Student: The target is a PqqD family chaperone of lasso peptide biosynthesis from Micromonospora ureilytica, and the binder is an antibody Fv.

Target: MTLSLRRDVVLNEVDDGLVLLDERTGRYWHLNGTAEQMLRELLAGHSPAETAHRLTAVPANDAPVDDEFRNRVTADVQAFVDGLVRAKLVTT

Starting binder: VH: EVQLVESGGGLVQPGGSLRLSCATSGFTSSLDEDSWVRQAPGKGLVWIGEVLSGNVLFNYTPSLKDQFTISRDNAKNTLYLQMNSLRAEDTAVYYCTREVIIERGGEEEYIQYWGQGTLVTVSS VL: DIQMTQSPSSLSASVGDRVTITCRASQDVEDDLNWYQQKPGKAPKLLIYYASKLASGVPSRFSGSGSGTDFTFTISSLQPEDIATYYCQQGLLGPRTFGQGTKLEIK

Predicted complex (target, then binder):
Amino acid sequence: MTLSLRRDVVLNEVDDGLVLLDERTGRYWHLNGTAEQMLRELLAGHSPAETAHRLTAVPANDAPVDDEFRNRVTADVQAFVDGLVRAKLVTT
Amino acid sequence: EVQLVESGGGLVQPGGSLRLSCATSGFTSSLDEDSWVRQAPGKGLVWIGEVLSGNVLFNYTPSLKDQFTISRDNAKNTLYLQMNSLRAEDTAVYYCTREVIIERGGEEEYIQYWGQGTLVTVSS
Amino acid sequence: DIQMTQSPSSLSASVGDRVTITCRASQDVEDDLNWYQQKPGKAPKLLIYYASKLASGVPSRFSGSGSGTDFTFTISSLQPEDIATYYCQQGLLGPRTFGQGTKLEIK
């Protein structure tokens, strides 16, 4: 599955984060740092599962990553993709 | 059943700050859209902004973006509105809302929940 | 921002009357148009979404129609409990915006 920004959607870096401008609707969507990381991985061609794996590959304070945690992160990435589709910001 | 309860309203002086909370109970989903809407006394409704995907995608009325910040704490099922540099025209009842889409029999059903509102008064 | 203009700003009608309220958008908002009822001291309540779809639990005397820039909300037979202010709201373009409201009173 390949995710790309819809034609009328422009990615802008601003002083306090990342913004998606939807030129069709005139809406600005602000992303937090987690969303920015997820979007970069997805636009690079990684699936939600691959994105989740990359997000969990650098554990904080040597905390182990089990399947339940990884599955939850995969679900979070999938929900983000679903939100981008619902907001009509991407094509798959 | 989903219920929304706003809190944190009250009297604040011009230039002050205030954080409103919206506690939610019942089912929640990362696909839910959460919003803040205000209504000055005797006036119409003004949409402030929304968050999608739990706490990761934010959209605001542009004229309010610099003054208001929406956040959501998923562990506490609480939506927040941080209000800064308050002025008399910010006096209003503030509502939180949740929009849910449910599929039944191949049809999507659109449901909105509203809290009771919390009054913010900006006055010296 | 998209301007939503409601007509009339207020009206009085008798129980049993057919009531019509209109809403005009400054630009094409397709069918992304909601209608709300707000009774004094209460939060707004969604009645109609996507211009014509009746929200769950809303009486069938309420209906909506239209697309693009011109929308109509109708109460087929006014009841005493319908005293309220009614708002339209577009959700397609820019920030979501509401009409200025229509105050409905019973004669």

Where is the site?

Tutor: It spans the target's Arg24 loop, the strand from Gly26 to Leu31, and helices bearing Ala35, Phe80 and Arg86. Structures and binding outcomes here are computed predictions, not measurements. Numbering is sequential along each chain; binder residues are marked heavy or light, and the rest are the target's.

Student: Is the first trial, heavy Phe58Thr/Glu99Asp, predicted to bind more strongly?

Tutor: No, predicted binding is weaker, so the start remains the running best. Heavy Thr58 keeps the backbone hydrogen bond with His30 but loses the ring's packing there. Either acid at heavy 99 only grazes Arg86. Neither swap can be blamed alone.

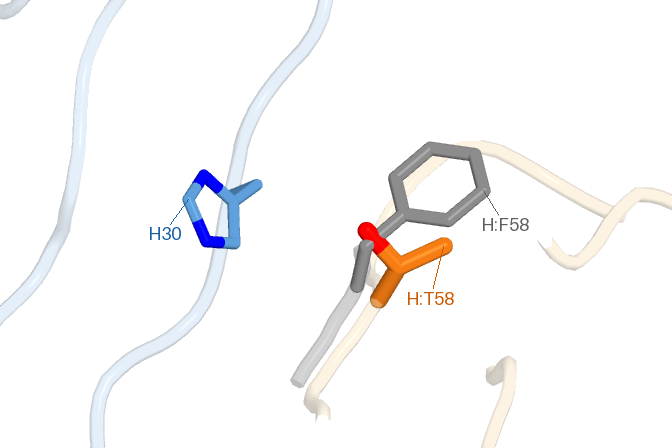
Heavy Phe58Thr beside target His30, with the old side chain gray, the new orange and the target blue. These views use one predicted model apiece and draw its polar contacts as dashes; some don't hold up in repeat predictions, and the text doesn't count them.

Student: How would binding shift with heavy Val56Thr/Asn59Ile/Ile101Val and light Leu92Phe?

Tutor: It is expected to weaken. Heavy Thr56 still meets Ala35 and Phe80 but loses its packing and backbone bond with Asn32, a possible cost. Heavy Ile59 adds contact with Arg27, while heavy Glu50 leaves Trp29. Heavy Val101 stays against Arg86, and light Phe92 remains peripheral.

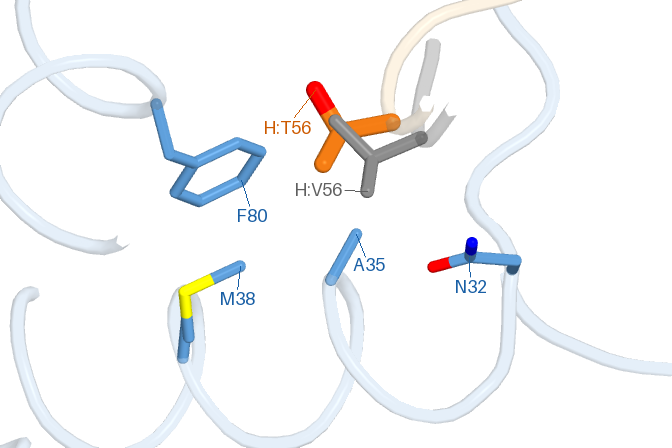
Heavy Val56Thr near target Asn32, Ala35 and Phe80.

Student: Would heavy Leu52Ser/Phe58Trp/Asn59Arg with light Leu92Tyr hurt binding?

Tutor: Yes, it's predicted to hurt badly, and no reliable pose emerges. The original heavy residues rest on Trp29 and His30, so the swaps may spoil the fit along that strand.

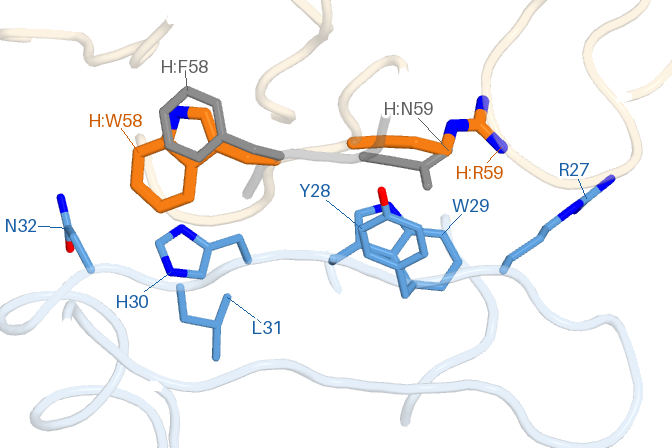
Heavy Phe58Trp/Asn59Arg along target Arg27 to Asn32.

Student: Sort heavy Glu33Tyr/Leu57Met/Glu99Asp with light Leu92Val: stronger, weaker or unchanged?

Tutor: Much weaker, by prediction. Heavy Tyr33 touches Arg86 but cannot keep the salt bridge, heavy Phe58 and Lys65 stop packing against His30, and light Gly94 loses its bond to Arg27. However, heavy Met57 retains leucine's hydrophobic partners, and light Val92 gains a backbone bond to Arg27. No single cause stands out.

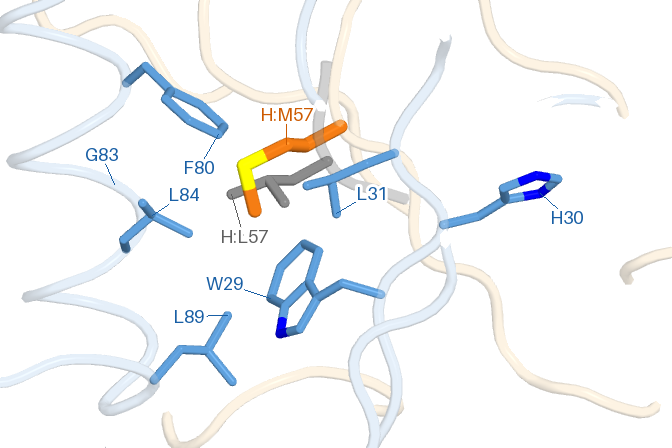
Heavy Leu57Met among target Trp29, Leu31, Phe80 and Leu84.

Student: Is heavy Ser53Gln/Phe58His likely to make the binder stickier?

Tutor: No, it is modelled as far less sticky, without a dependable pose. Heavy Ser53 lies just off Ala79, Phe80 and Gly83, where a long glutamine might not fit, though the ring against His30 changes too.

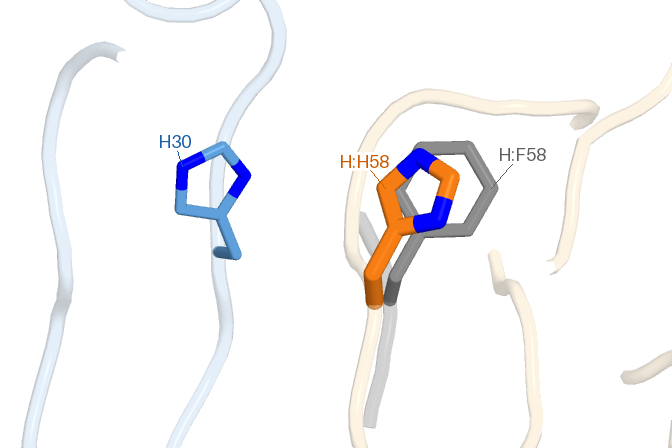
Heavy Phe58His beside target His30.

Student: Is heavy Val56Leu/Phe58Ser with light Leu93Arg predicted to bind more strongly?

Tutor: Yes, predicted binding improves, making this the running best. The longer heavy Leu56 reaches Thr34 alongside Ala35 and Phe80. Heavy Ser58 keeps the backbone bond with His30, so a ring seems dispensable there. Light Arg93 trades Thr25 packing for a hydrogen bond to Arg24's backbone. Elsewhere, heavy Tyr60 bonds to Tyr28, and light Glu30 forms a salt bridge with Arg24.

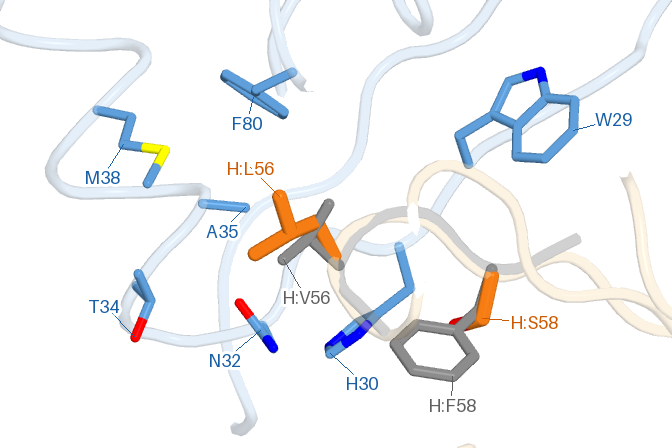
Heavy Val56Leu/Phe58Ser near target His30, Thr34 and Phe80.

Student: Building on that, how would binding shift with heavy Leu52Pro/Leu56Ile and light Gly91Arg?

Tutor: It is predicted to weaken sharply, with no trustworthy pose. Proline may distort the loop where heavy Leu52 meets Trp29 and Gly83. Light Arg91 also brings positive charge where glycine bonds to Arg27, perhaps repelling it.

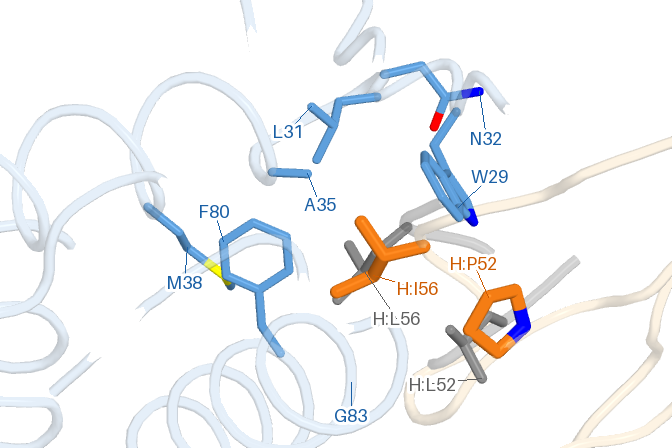
Heavy Leu52Pro/Leu56Ile near target Trp29, Ala35 and Phe80.

Student: Would heavy Asp32Trp/Leu52Tyr/Ser58Asn with light Arg93Tyr hurt?

Tutor: Yes, a large loss is predicted. The swaps replace residues touching Trp29, His30 and Arg24 and introduce bulky rings, but the pose is too uncertain to explain the result.

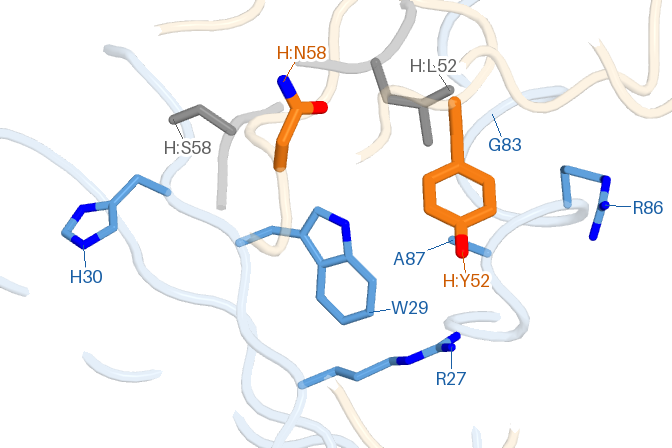
Heavy Leu52Tyr/Ser58Asn near target Trp29, His30 and Arg86.

Student: Where does heavy Ser30Asn/Ile101Gln fall: stronger, weaker or unchanged?

Tutor: Essentially unchanged in the prediction, so the running best stays. Heavy 30 loosens against Ala79 and heavy 101 against Arg86, suggesting that neither packing contact is critical.

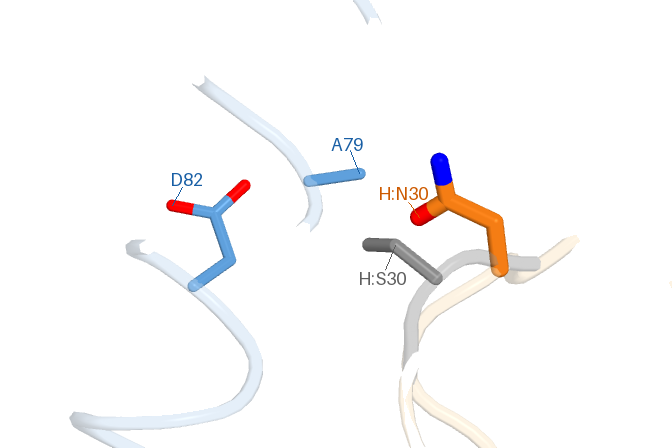
Heavy Ser30Asn beside target Ala79 and Asp82.

Student: Is heavy Glu33Val/Ser53Asn with light Arg93Met/Gly94Ile likely to be stickier?

Tutor: No, it is computed to be comparable and isn't kept. Heavy Val33 gives up the Arg86 salt bridge, while heavy Asn53 preserves serine's bond to Ala79. The light swaps exchange hydrogen bonds to Arg24 and Thr25 for packing against Thr25, Arg27 and Tyr28. Gains and losses may cancel.

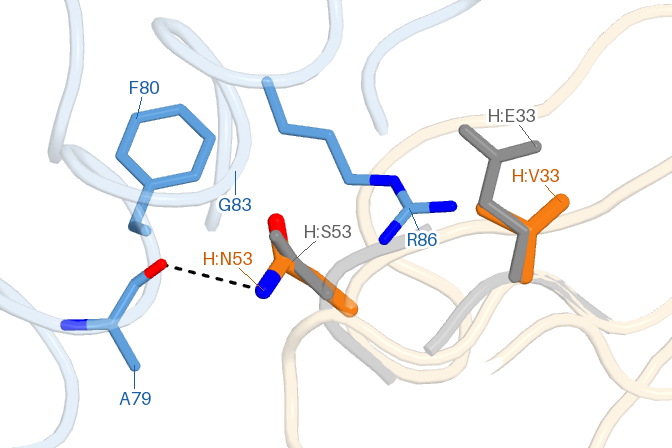
Heavy Glu33Val/Ser53Asn near target Ala79 and Arg86.

Student: Is heavy Leu31Ser/Ser53Gly predicted to bind more strongly?

Tutor: Yes, it is, and both swaps join the running best. Heavy Ser31 keeps the backbone bond to Arg86, while heavy Gly53 loses the bond to Ala79. Smaller residues may let the loops settle against the helix: heavy Ser30 now bonds to Asp82, and heavy Leu52 reaches Arg86 and Ala87. Heavy Leu56 loses Thr34, however, and heavy Tyr60 loses its Tyr28 bond.

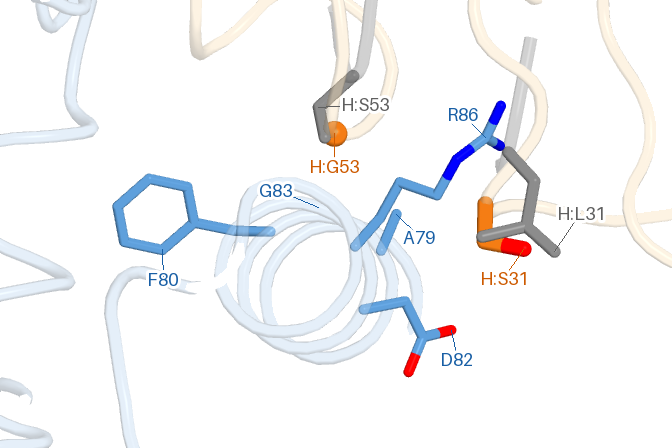
Heavy Leu31Ser/Ser53Gly near target Ala79, Asp82 and Arg86.

Student: How would binding shift with heavy Leu56Ser/Ile101Glu and light Leu92Arg/Arg93Glu?

Tutor: Little shift is predicted, so the running best stands. Heavy Glu101 gains salt bridges with Arg86 and Lys88, while the small heavy Ser56 loses Ala35 and Met38 but keeps Asn32 and Phe80. Light Arg92 gains a bond to Thr25 as light Glu93 loses the one to Arg24. These trades plausibly balance.

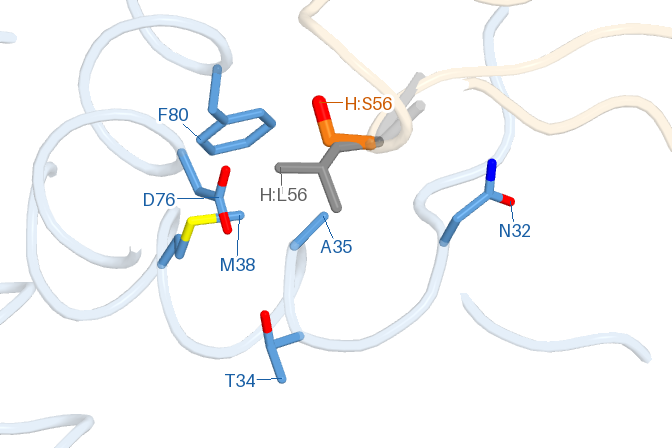
Heavy Leu56Ser near target Ala35, Met38 and Phe80.

Student: Would heavy Asn55Gly with light Asp31Asn/Gly91Val/Pro95Gly hurt?

Tutor: No, it's predicted to help, and becomes the running best. Heavy Gly55 and light Val91 retain their backbone bonds to Asn32 and Arg27 respectively, and light 31 still makes no lasting contact. Light Gly95 and Leu92 gain backbone bonds to Arg27, perhaps because removing proline frees the loop. Heavy Tyr60 gains His30 packing, although heavy Glu33 loses its Arg86 salt bridge.

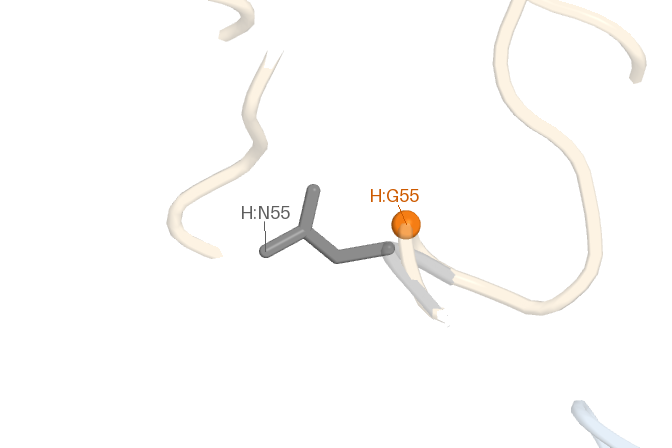
Heavy Asn55Gly, with no target residue near enough to draw.

Student: Sort heavy Leu56Ala/Leu57Ile with light Arg93Tyr: stronger, weaker or unchanged?

Tutor: Weaker, as modelled. Heavy Ala56 cannot reach Ala35 or Met38, heavy Ile57 exchanges Gly83 for Leu31, and light Tyr93 replaces the Arg24 bond with Thr25 packing. Heavy Ser58 also loses a bond to Asn32. Earlier trials tolerate similar losses at heavy 56 and light 93, so the cause is unclear.

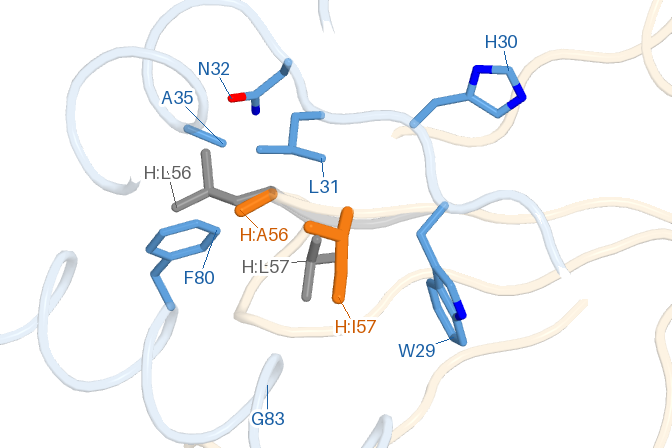
Heavy Leu56Ala/Leu57Ile near target Trp29, Leu31 and Phe80.

Student: Is heavy Asp32Gly/Asn59Thr/Ile101Asn likely to make it stickier?

Tutor: No, predicted binding is about the same, and the swaps are dropped. Heavy Thr59 keeps Trp29 and bonds to Tyr28's backbone, heavy Asn101 replaces packing with a hydrogen bond to Arg86, and heavy Glu33 regains its salt bridge. Heavy Gly32 makes no stable contact, and heavy Ser30 loses Ala79 and Asp82, possibly offsetting the gains.

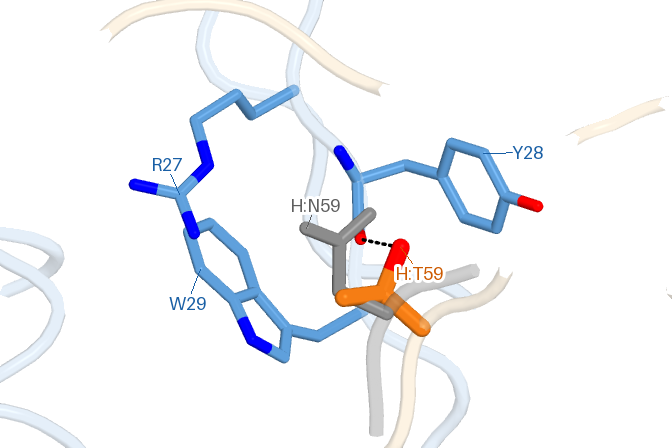
Heavy Asn59Thr beside target Arg27, Tyr28 and Trp29.

Student: Which design is best overall?

Tutor: The one carrying heavy Leu31Ser/Ser53Gly/Asn55Gly/Val56Leu/Phe58Ser and light Asp31Asn/Gly91Val/Leu93Arg/Pro95Gly. Its interface is confidently modelled, and its predicted binding is far better than the start's.

Final binder: VH: EVQLVESGGGLVQPGGSLRLSCATSGFTSSSDEDSWVRQAPGKGLVWIGEVLGGGLLSNYTPSLKDQFTISRDNAKNTLYLQMNSLRAEDTAVYYCTREVIIERGGEEEYIQYWGQGTLVTVSS VL: DIQMTQSPSSLSASVGDRVTITCRASQDVENDLNWYQQKPGKAPKLLIYYASKLASGVPSRFSGSGSGTDFTFTISSLQPEDIATYYCQQVLRGGRTFGQGTKLEIK

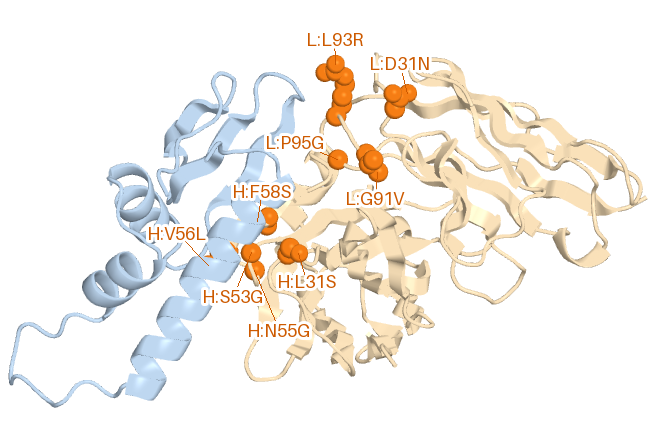
The final complex, with the target pale blue, the binder pale orange and side chains that differ from the start as orange spheres.

Student: What does this target want from a binder?

Tutor: The predictions favor backbone pairing from heavy 56 and 58 to Asn32 and His30, with leucines at heavy 52, 56 and 57 covering the hydrophobic surface around Trp29 and Phe80. They favor small residues at heavy 31, 53, 55 and 58, and a light 91 to 95 loop offering its backbone to Arg27. At the edges, light Glu30 and Arg93 hold Arg24, and heavy Glu99 pairs with Arg86, while heavy 101 tolerates several polar side chains.

They disfavor replacing heavy Leu52 or Leu57, glutamine at heavy 53 and arginine at light 91. Every trial combines swaps, so these preferences remain inferences about individual positions.